Designing an antibody Fv against an antitoxin VbhA domain

The surface at issue on this antitoxin VbhA domain-containing protein is mostly helical, with a little loop at its edges. It mixes charged side chains with tyrosines and aliphatic residues.

Target sequence: MYANHEYKSSGIFLDKDIDIVKTAYEAVVSGERDPALSRADVARYVLKMYDRGVVNPSKLQQLAALYFRTKLRVG

Starting Fv: VH: QVQLQQPGAELVKPGASVKLSCKASGYTFTIYDMNWVKQRPGQGLEWIGNILPVPGSTNYNERFKSKATLTVDTSSSTAYMQLSSLTSDDSAVYYCARESVSTGGLDYWGQGTLVTVSA VL: EIVMTQAAPSVPVTPGESVSISCRSSKSLVDFFGVNQLYWFLQRPGQSPQLLIYRASNRYSGVPDRFSGSGSGTAFTLRISRVEAEDVGVYYCLQSNLEPLTFGAGTKLELK

Backbone model:
């Protein structure tokens, strides 16, 4: 799956990139949630941060959780 | 309460540079894009570019790529825009504005800095 | 780059009237998630722009319900019912679907 949209002039995501983005997305939406939390907004934010250089999986998850005020699930 | 504080005015000479500041408070500075917008007197709005404070990633409108440089100081929660080689065309109000992913909009704006380039 | 067109540069109004302001884009503003990336701002005289409508049709927090947005794809409308004196100013549309972000030229709402 590739997220090469008009925000990224050259972007094709590799499978590794997709896995990192999906994992961060799922961590935020599966956590303790605000009833108003939009799954689409979470996806946009995670993709945006990754595209902007936040590529470390743990940091991406932590920043996204901070932005949406979501407690990450404890496995 | 989110606030973006900008100095009200800058008077500068042609050919010089100026560095405009935008001090943020009331939110986590590092995780929101900061945008810069130009408005010439009596004219509309032009997007200059944005910066994501961490990791410092920038995007520029091509029209401003050789004119503007966006930076941040995360320790002081301040965004900066340097305008170089000033001409009268650079005389304008310059706004900083925060982008929120939850609205997708520029939801908080500074009051703007009026830059006047005068010989 | 996406060109945003606000065909009316000004609209004179009397308080209590309802008005509509148009904005058209040169390309679709529908993003990957099916959402229109179109925004409306009001700039009152001497003030910074303020967000009114996000994603074509959602009112921003604190915006009165007499403001509503509609449209999709390339054609959008801001409707102001029962205009009040404090609604005077310049209304801008903004697209954020494709960089560079681009504004319309603005539509000035002014009292007769």
């Amino acid at each position: 799956m590739y997220a090469n949209h008009e925000y990224k002039s050259s972007g094709i995501f590799l499978d590794k990139d997709i896995d990192i983005v999906k994992t961060a997305y799922e961590a935020v939406v599966s956590g303790e949630r605000d009833p108003a939390l939009s799954r689409a907004d979470v996806a946009r934010y995670v993709l945006k941060m990754y595209d902007r250089g936040v590529v470390n999986p743990s940091k991406l998850q932590q920043l996204a959780a901070l932005y949406f005020r979501t407690k990450l699930r404890v496995g | 309460q989110v606030q973006l504080q900008q100095p009200g005015a800058e008077l500068v000479k042609p050919g010089a540079s100026v560095k405009l500041s935008c001090k943020a408070s009331g939110y986590t500075f590092t995780i929101y894009d900061m945008n810069w917008v130009k408005q010439r007197p009596g004219q509309g709005l032009e997007w200059i570019g944005n910066i994501l404070p961490v990791p410092g990633s920038t995007n520029y409108n091509e029209r401003f790529k050789s004119k503007a440089t966006l930076t941040v100081d995360t320790s002081s929660s301040t965004a900066y825009m340097q305008l170089s080689s000033l001409t009268s065309d650079d005389s304008a109000v310059y706004y900083c504005a925060r982008e929120s992913v939850s609205t997708g909009g520029l939801d908080y704006w500074g009051q703007g800095t009026l830059v006047t380039v005068s010989a | 780059e996406i060109v945003m067109t606000q065909a009316a540069p000004s609209v004179p109004v009397t308080p209590g009237e309802s008005v509509s302001i148009s904005c058209r884009s040169s390309k679709s503003l529908v993003d990957f998630f099916g959402v229109n990336q179109l925004y409306w701002f009001l700039q009152r005289p001497g003030q910074s722009p303020q967000l009114l409508i996000y994603r074509a049709s959602n009112r921003y927090s604190g915006v009165p319900d007499r403001f509503s947005g509609s449209g999709s794809g390339t054609a959008f409308t801001l409707r102001i019912s029962r205009v009040e004196a404090e609604d005077v100013g310049v209304y801008y549309c903004l697209q954020s679907n494709l960089e560079p972000l681009t504004f319309g030229a603005g539509t000035k709402l002014e009292l007769k």

The structures were computed rather than measured, as was every verdict on whether a mutation strengthened, weakened or maintained binding. HC and LC denote the binder's heavy and light chains, and numbering runs sequentially along each chain, not by an antibody scheme. Each trial was built on the baseline, the best design up to that point. The first baseline was the starting Fv, which had no reliable placement on the target.

Trial 1. LC D31→W in CDR-L1 and LC S96→V in CDR-L3 together lowered computed binding. Both replaced small polar side chains with more hydrophobic ones, and the first removed a negative charge. The Fv was not reliably placed before or after, so contacts could not explain the drop or assign it to either mutation.

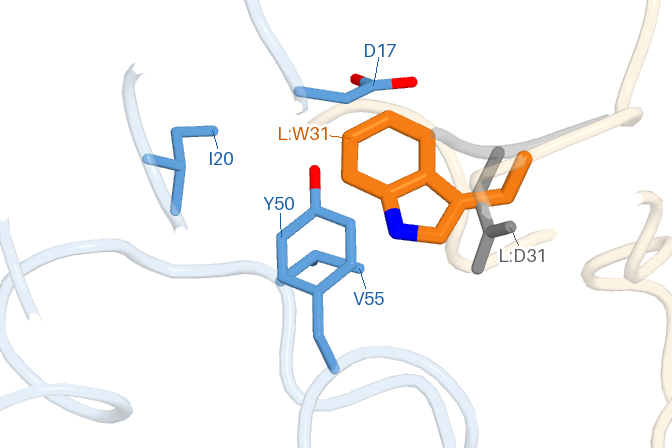
LC D31→W near target D17, I20, Y50 and V55, with the old binder laid onto the new pose (old side chain gray, new one orange, target residues blue). These views use one predicted model apiece and draw its polar contacts as dashes; the text follows the consensus of the predictions, so the two can differ.

Trial 2. HC Y32→F, in CDR-H1, was expected to hurt. It kept the aromatic ring and removed only the hydroxyl, which hinted that the polar tip was useful, although neither version docked clearly enough to show a partner.

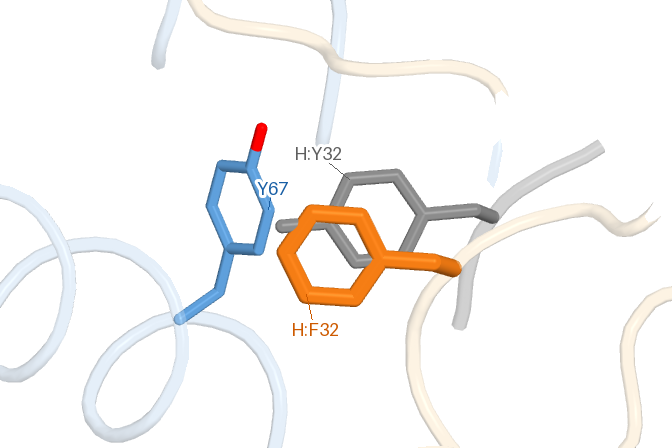
HC Y32→F with target Y67.

Trial 3. With HC L52→D in CDR-H2, the modelled interaction got weaker. A carboxylate is costly to bury where a leucine could sit comfortably, but with the pose still unresolved, that was only a possible explanation.

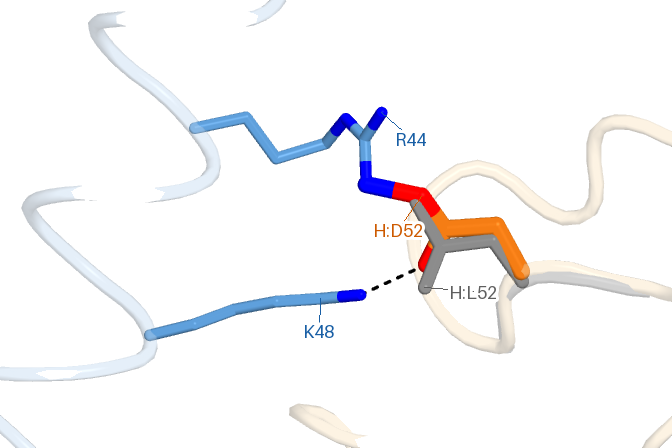
HC L52→D with target R44 and K48, the old binder overlaid on the new pose.

Trial 4. LC F33→I, in CDR-L1, left the Fv less likely to bind, by the model. The position stayed hydrophobic but traded a flat ring for a smaller, branched side chain. Shape may have mattered, though there were no trustworthy contacts to check.

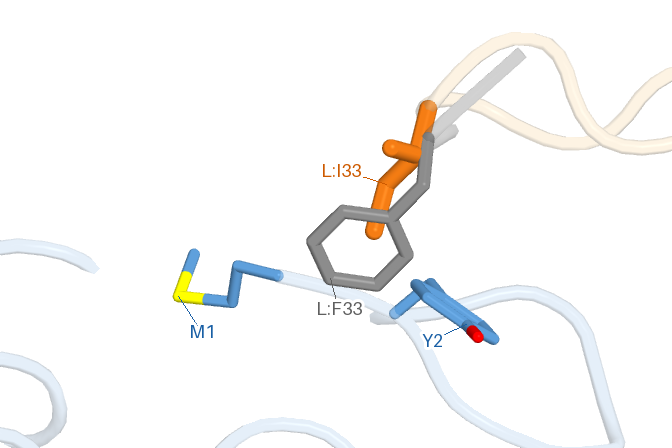
LC F33→I with target M1 and Y2, the old binder overlaid on the new pose.

Trial 5. LC N97→Y, in CDR-L3, left computed binding about where it was. The tyrosine found no consistent partner on the target, so its added bulk apparently bought nothing. The starting Fv remained the baseline.

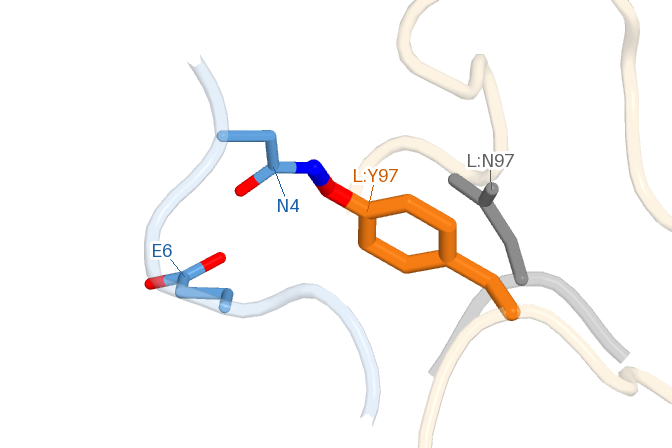
LC N97→Y with target N4 and E6.

Trial 6. HC S102→P, in CDR-H3, raised computed binding. Where the serine version had lacked a settled pose, the proline lay against target Y67. Proline offers a nonpolar ring that suits an aromatic neighbour, and it also restricts the loop backbone; either property could have helped. This design became the baseline.

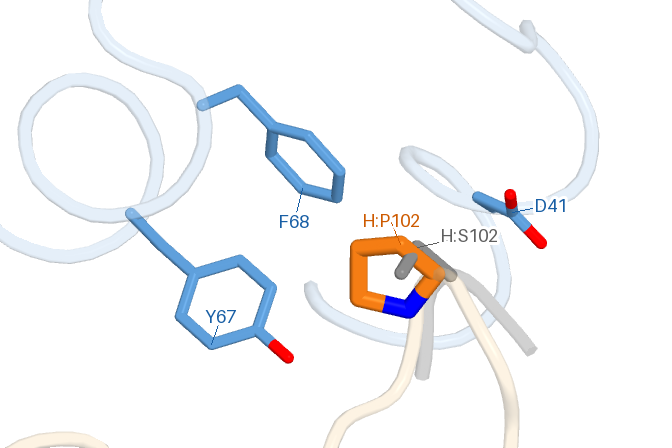
HC S102→P with target D41, Y67 and F68.

Trial 7. LC V35→A, in CDR-L1, strengthened the modelled interaction. Valine and alanine both only grazed target R44, so the contacts did not account for the gain. Perhaps the smaller side chain let the loop settle more easily. The alanine was carried forward alongside HC P102.

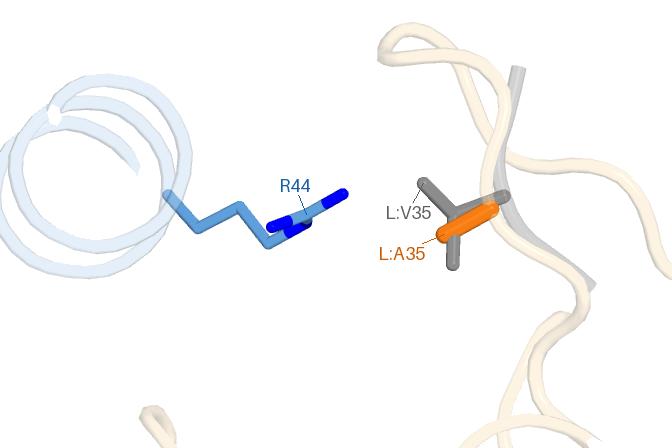
LC V35→A with target R44, the old binder overlaid on the new pose.

Trial 8. HC N50→L, in CDR-H2, sent computed binding sharply down. The asparagine had hydrogen-bonded to target R52, whereas leucine could only rest against it. The pose shifted, and HC S57 lost its hydrogen bonds to R52 as well. New salt bridges, from HC E99 to target K48 and from LC E99 to R52, did not compensate. I inferred that the polar setting around this arginine was worth more than the ion pairs gained.

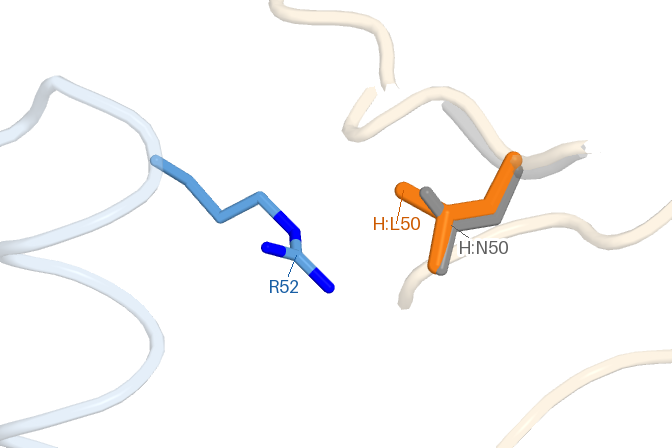
HC N50→L with target R52, the old binder overlaid on the new pose.

Trial 9. HC I31→L, in CDR-H1, made little difference to predicted binding. Like isoleucine, leucine nestled against target L63, L66 and Y67 and kept the backbone hydrogen bond to Y45. Elsewhere, HC P55 lost touch with target V54. The hydrophobic patch seemed to accept either isomer, and the baseline kept its isoleucine.

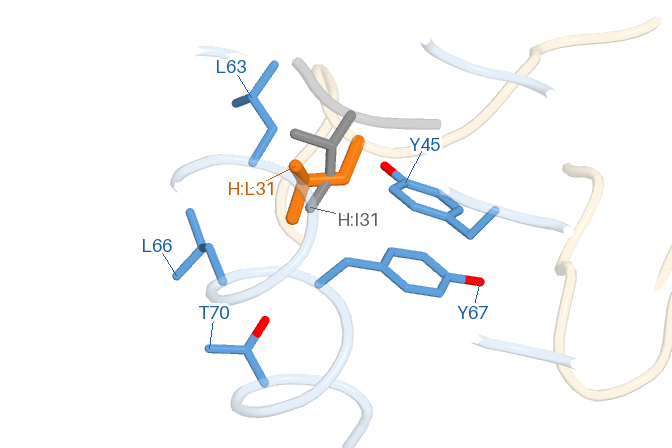
HC I31→L with target Y45, L63, L66, Y67 and T70.

Trial 10. HC S57→Y in CDR-H2, paired with LC R55→H in CDR-L2, was expected to hurt badly. The serine had sat against target R52 and hydrogen-bonded to it, including through the backbone. The arginine had formed a salt bridge with target D41, while lying near the like charge of R44. After the mutations, the Fv had no dependable pose. Crowding at R52 and loss of the ion pair were both plausible causes, and the trial could not separate them.

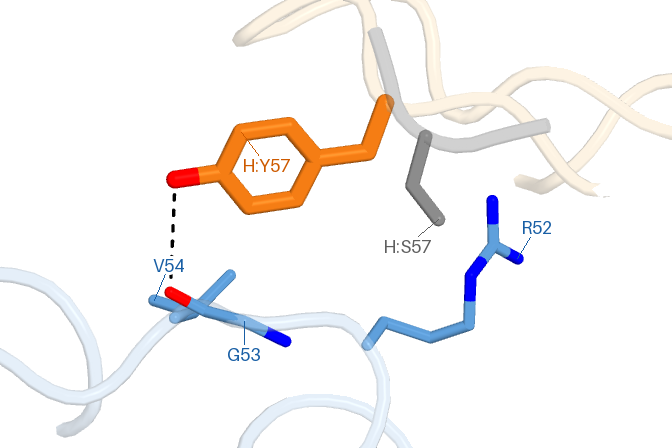
HC S57→Y with target R52, G53 and V54.

Trial 11. HC Y32→W and LC F33→Y together made the modelled interaction much weaker. The tryptophan lay against target Y67, as the tyrosine had. The new LC tyrosine kept the phenylalanine's contacts with target A43, R44 and L47 and also reached Y2 and A40. Nothing in these contacts explained the loss, but touching more of the target was evidently no guarantee of a better design.

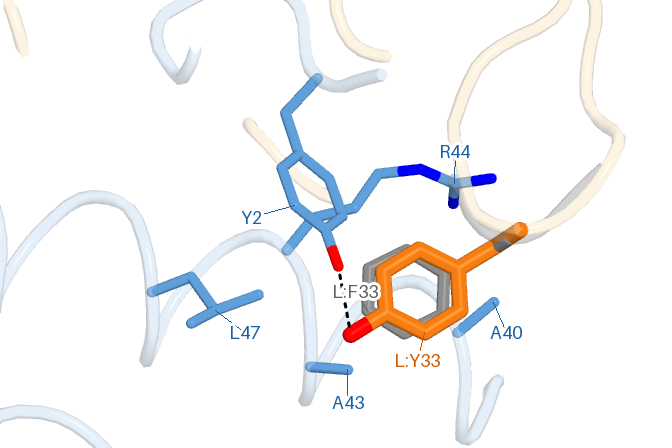
LC F33→Y with target Y2, A40, A43, R44 and L47, the old binder overlaid on the new pose.

Trial 12. HC I31→T with LC F33→N made the Fv far less likely to bind, by the model. The isoleucine had covered target L63, L66 and Y67, and the phenylalanine A43, R44 and L47. With smaller polar residues at both sites, no clear pose survived. Lost hydrophobic burial was the likely reason, though each mutation's share was unknown.

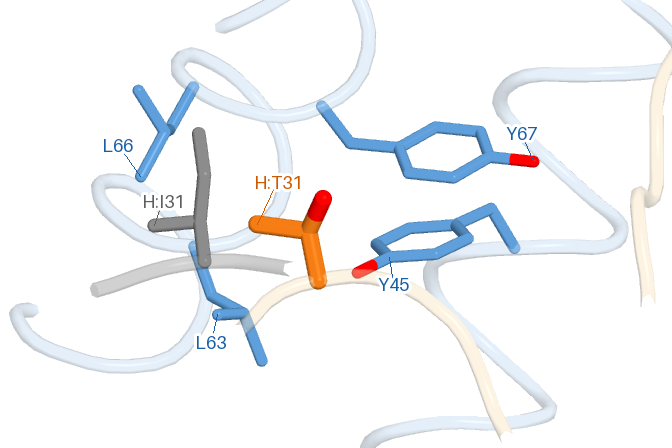
HC I31→T with target Y45, L63, L66 and Y67.

Trial 13. HC N59→K in CDR-H2 and HC P102→T in CDR-H3 left the modelled interaction essentially unchanged. The lysine lay along target R52, which the asparagine had only brushed. The threonine met target F68 instead of Y67, while HC S100 gained a hydrogen bond to Y67. Proline therefore did not look indispensable, although opposing effects could have cancelled. Neither mutation was kept.

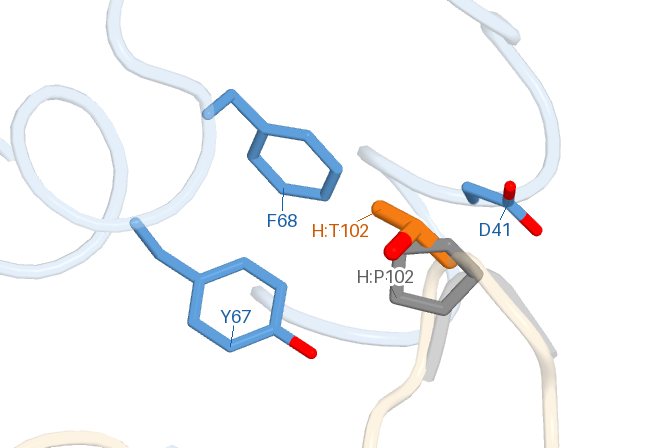
HC P102→T with target D41, Y67 and F68.

Trial 14. HC N59→D, combined with LC F32→L in CDR-L1, cut computed binding steeply. The aspartate turned a glancing contact with target R52 into a salt bridge, and HC E99 gained one with target K48. The leucine sat against target A3, whereas the phenylalanine had just skimmed H5. These contacts did not reveal the cause or which mutation was responsible. As in trial 8, extra salt bridges accompanied a much poorer prediction.

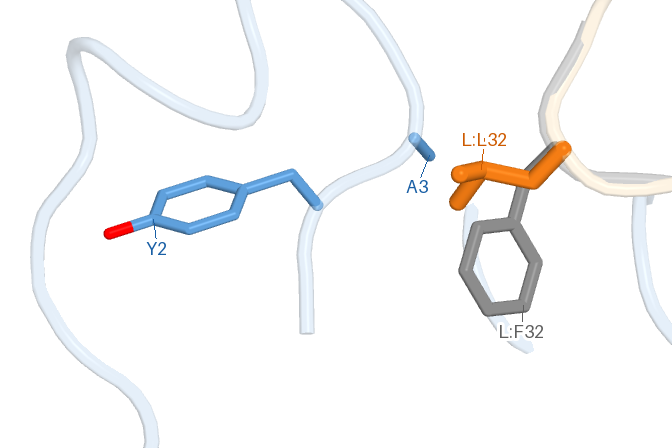
LC F32→L with target Y2 and A3, the old binder overlaid on the new pose.

Trial 15. HC P55→S in CDR-H2 and LC R55→Y in CDR-L2 together increased computed binding. The proline had rested on target R52, G53 and V54; the serine instead hydrogen-bonded to the R52 backbone. The tyrosine replaced the salt bridge to target D41 with a hydrogen bond and lay against both D41 and R44, plausibly relieving repulsion between the arginines. CDR-H3 also rearranged its contacts: HC V101 let go of target D41, Y45 and Y67, while HC P102 reached D41 and the HC S100 backbone bonded to Y67. HC V54 additionally met target L63. Both mutations were kept, and neither could be credited alone.

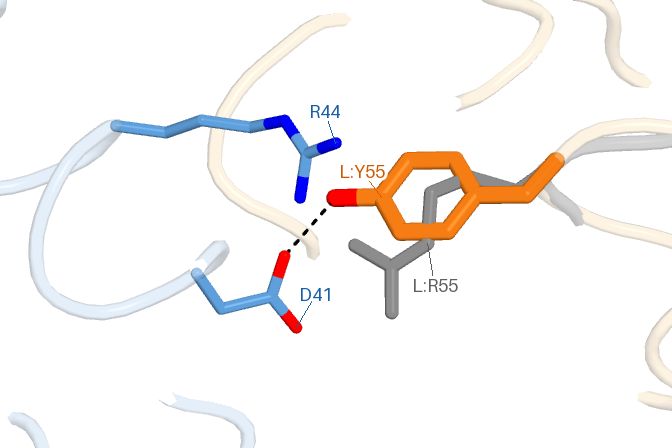
LC R55→Y with target D41 and R44.

The best design overall came from trial 15 and carried HC P55→S, HC S102→P, LC V35→A and LC R55→Y. Its predicted binding was far better than that of the starting Fv, and its interface was modelled with confidence.

Final Fv: VH: QVQLQQPGAELVKPGASVKLSCKASGYTFTIYDMNWVKQRPGQGLEWIGNILPVSGSTNYNERFKSKATLTVDTSSSTAYMQLSSLTSDDSAVYYCARESVPTGGLDYWGQGTLVTVSA VL: EIVMTQAAPSVPVTPGESVSISCRSSKSLVDFFGANQLYWFLQRPGQSPQLLIYYASNRYSGVPDRFSGSGSGTAFTLRISRVEAEDVGVYYCLQSNLEPLTFGAGTKLELK

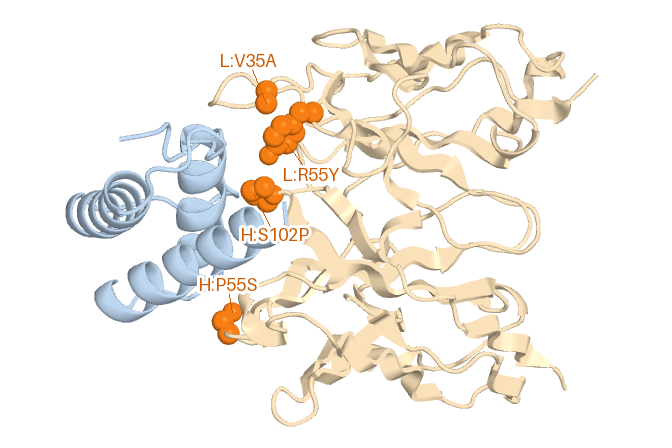
The whole final complex, with the target pale blue, the binder pale orange and side chains that differ from the start as orange spheres.

For this target, the predictions favor a polar setting around R52. In the final model, HC N50, S55 and S57 supplied hydrogen bonds, HC D33 paired with both K48 and R52, and HC L52 lay against M49 and R52. They also favor hydrophobic cover on either helical patch: isoleucine or leucine at HC 31 over L63, L66 and Y67, and phenylalanine at LC 33 over A43, R44 and L47. Tyrosine suited HC 32, where its ring met Y67 and it hydrogen-bonded to T70.

Near target D41 and R44, the favored arrangement had proline at HC 102 against D41 and Y45, a neutral tyrosine at LC 55, aspartate at LC 31 paired with R44, and a small alanine at LC 35. The predictions argue against leucine at HC 50, aspartate at HC 52, phenylalanine at HC 32 and isoleucine at LC 33. Less certainly, since the evidence came from paired mutations, they discourage bulk at HC 57 and small polar residues over the hydrophobic patches. They give no support to adding salt bridges or contacts for their own sake.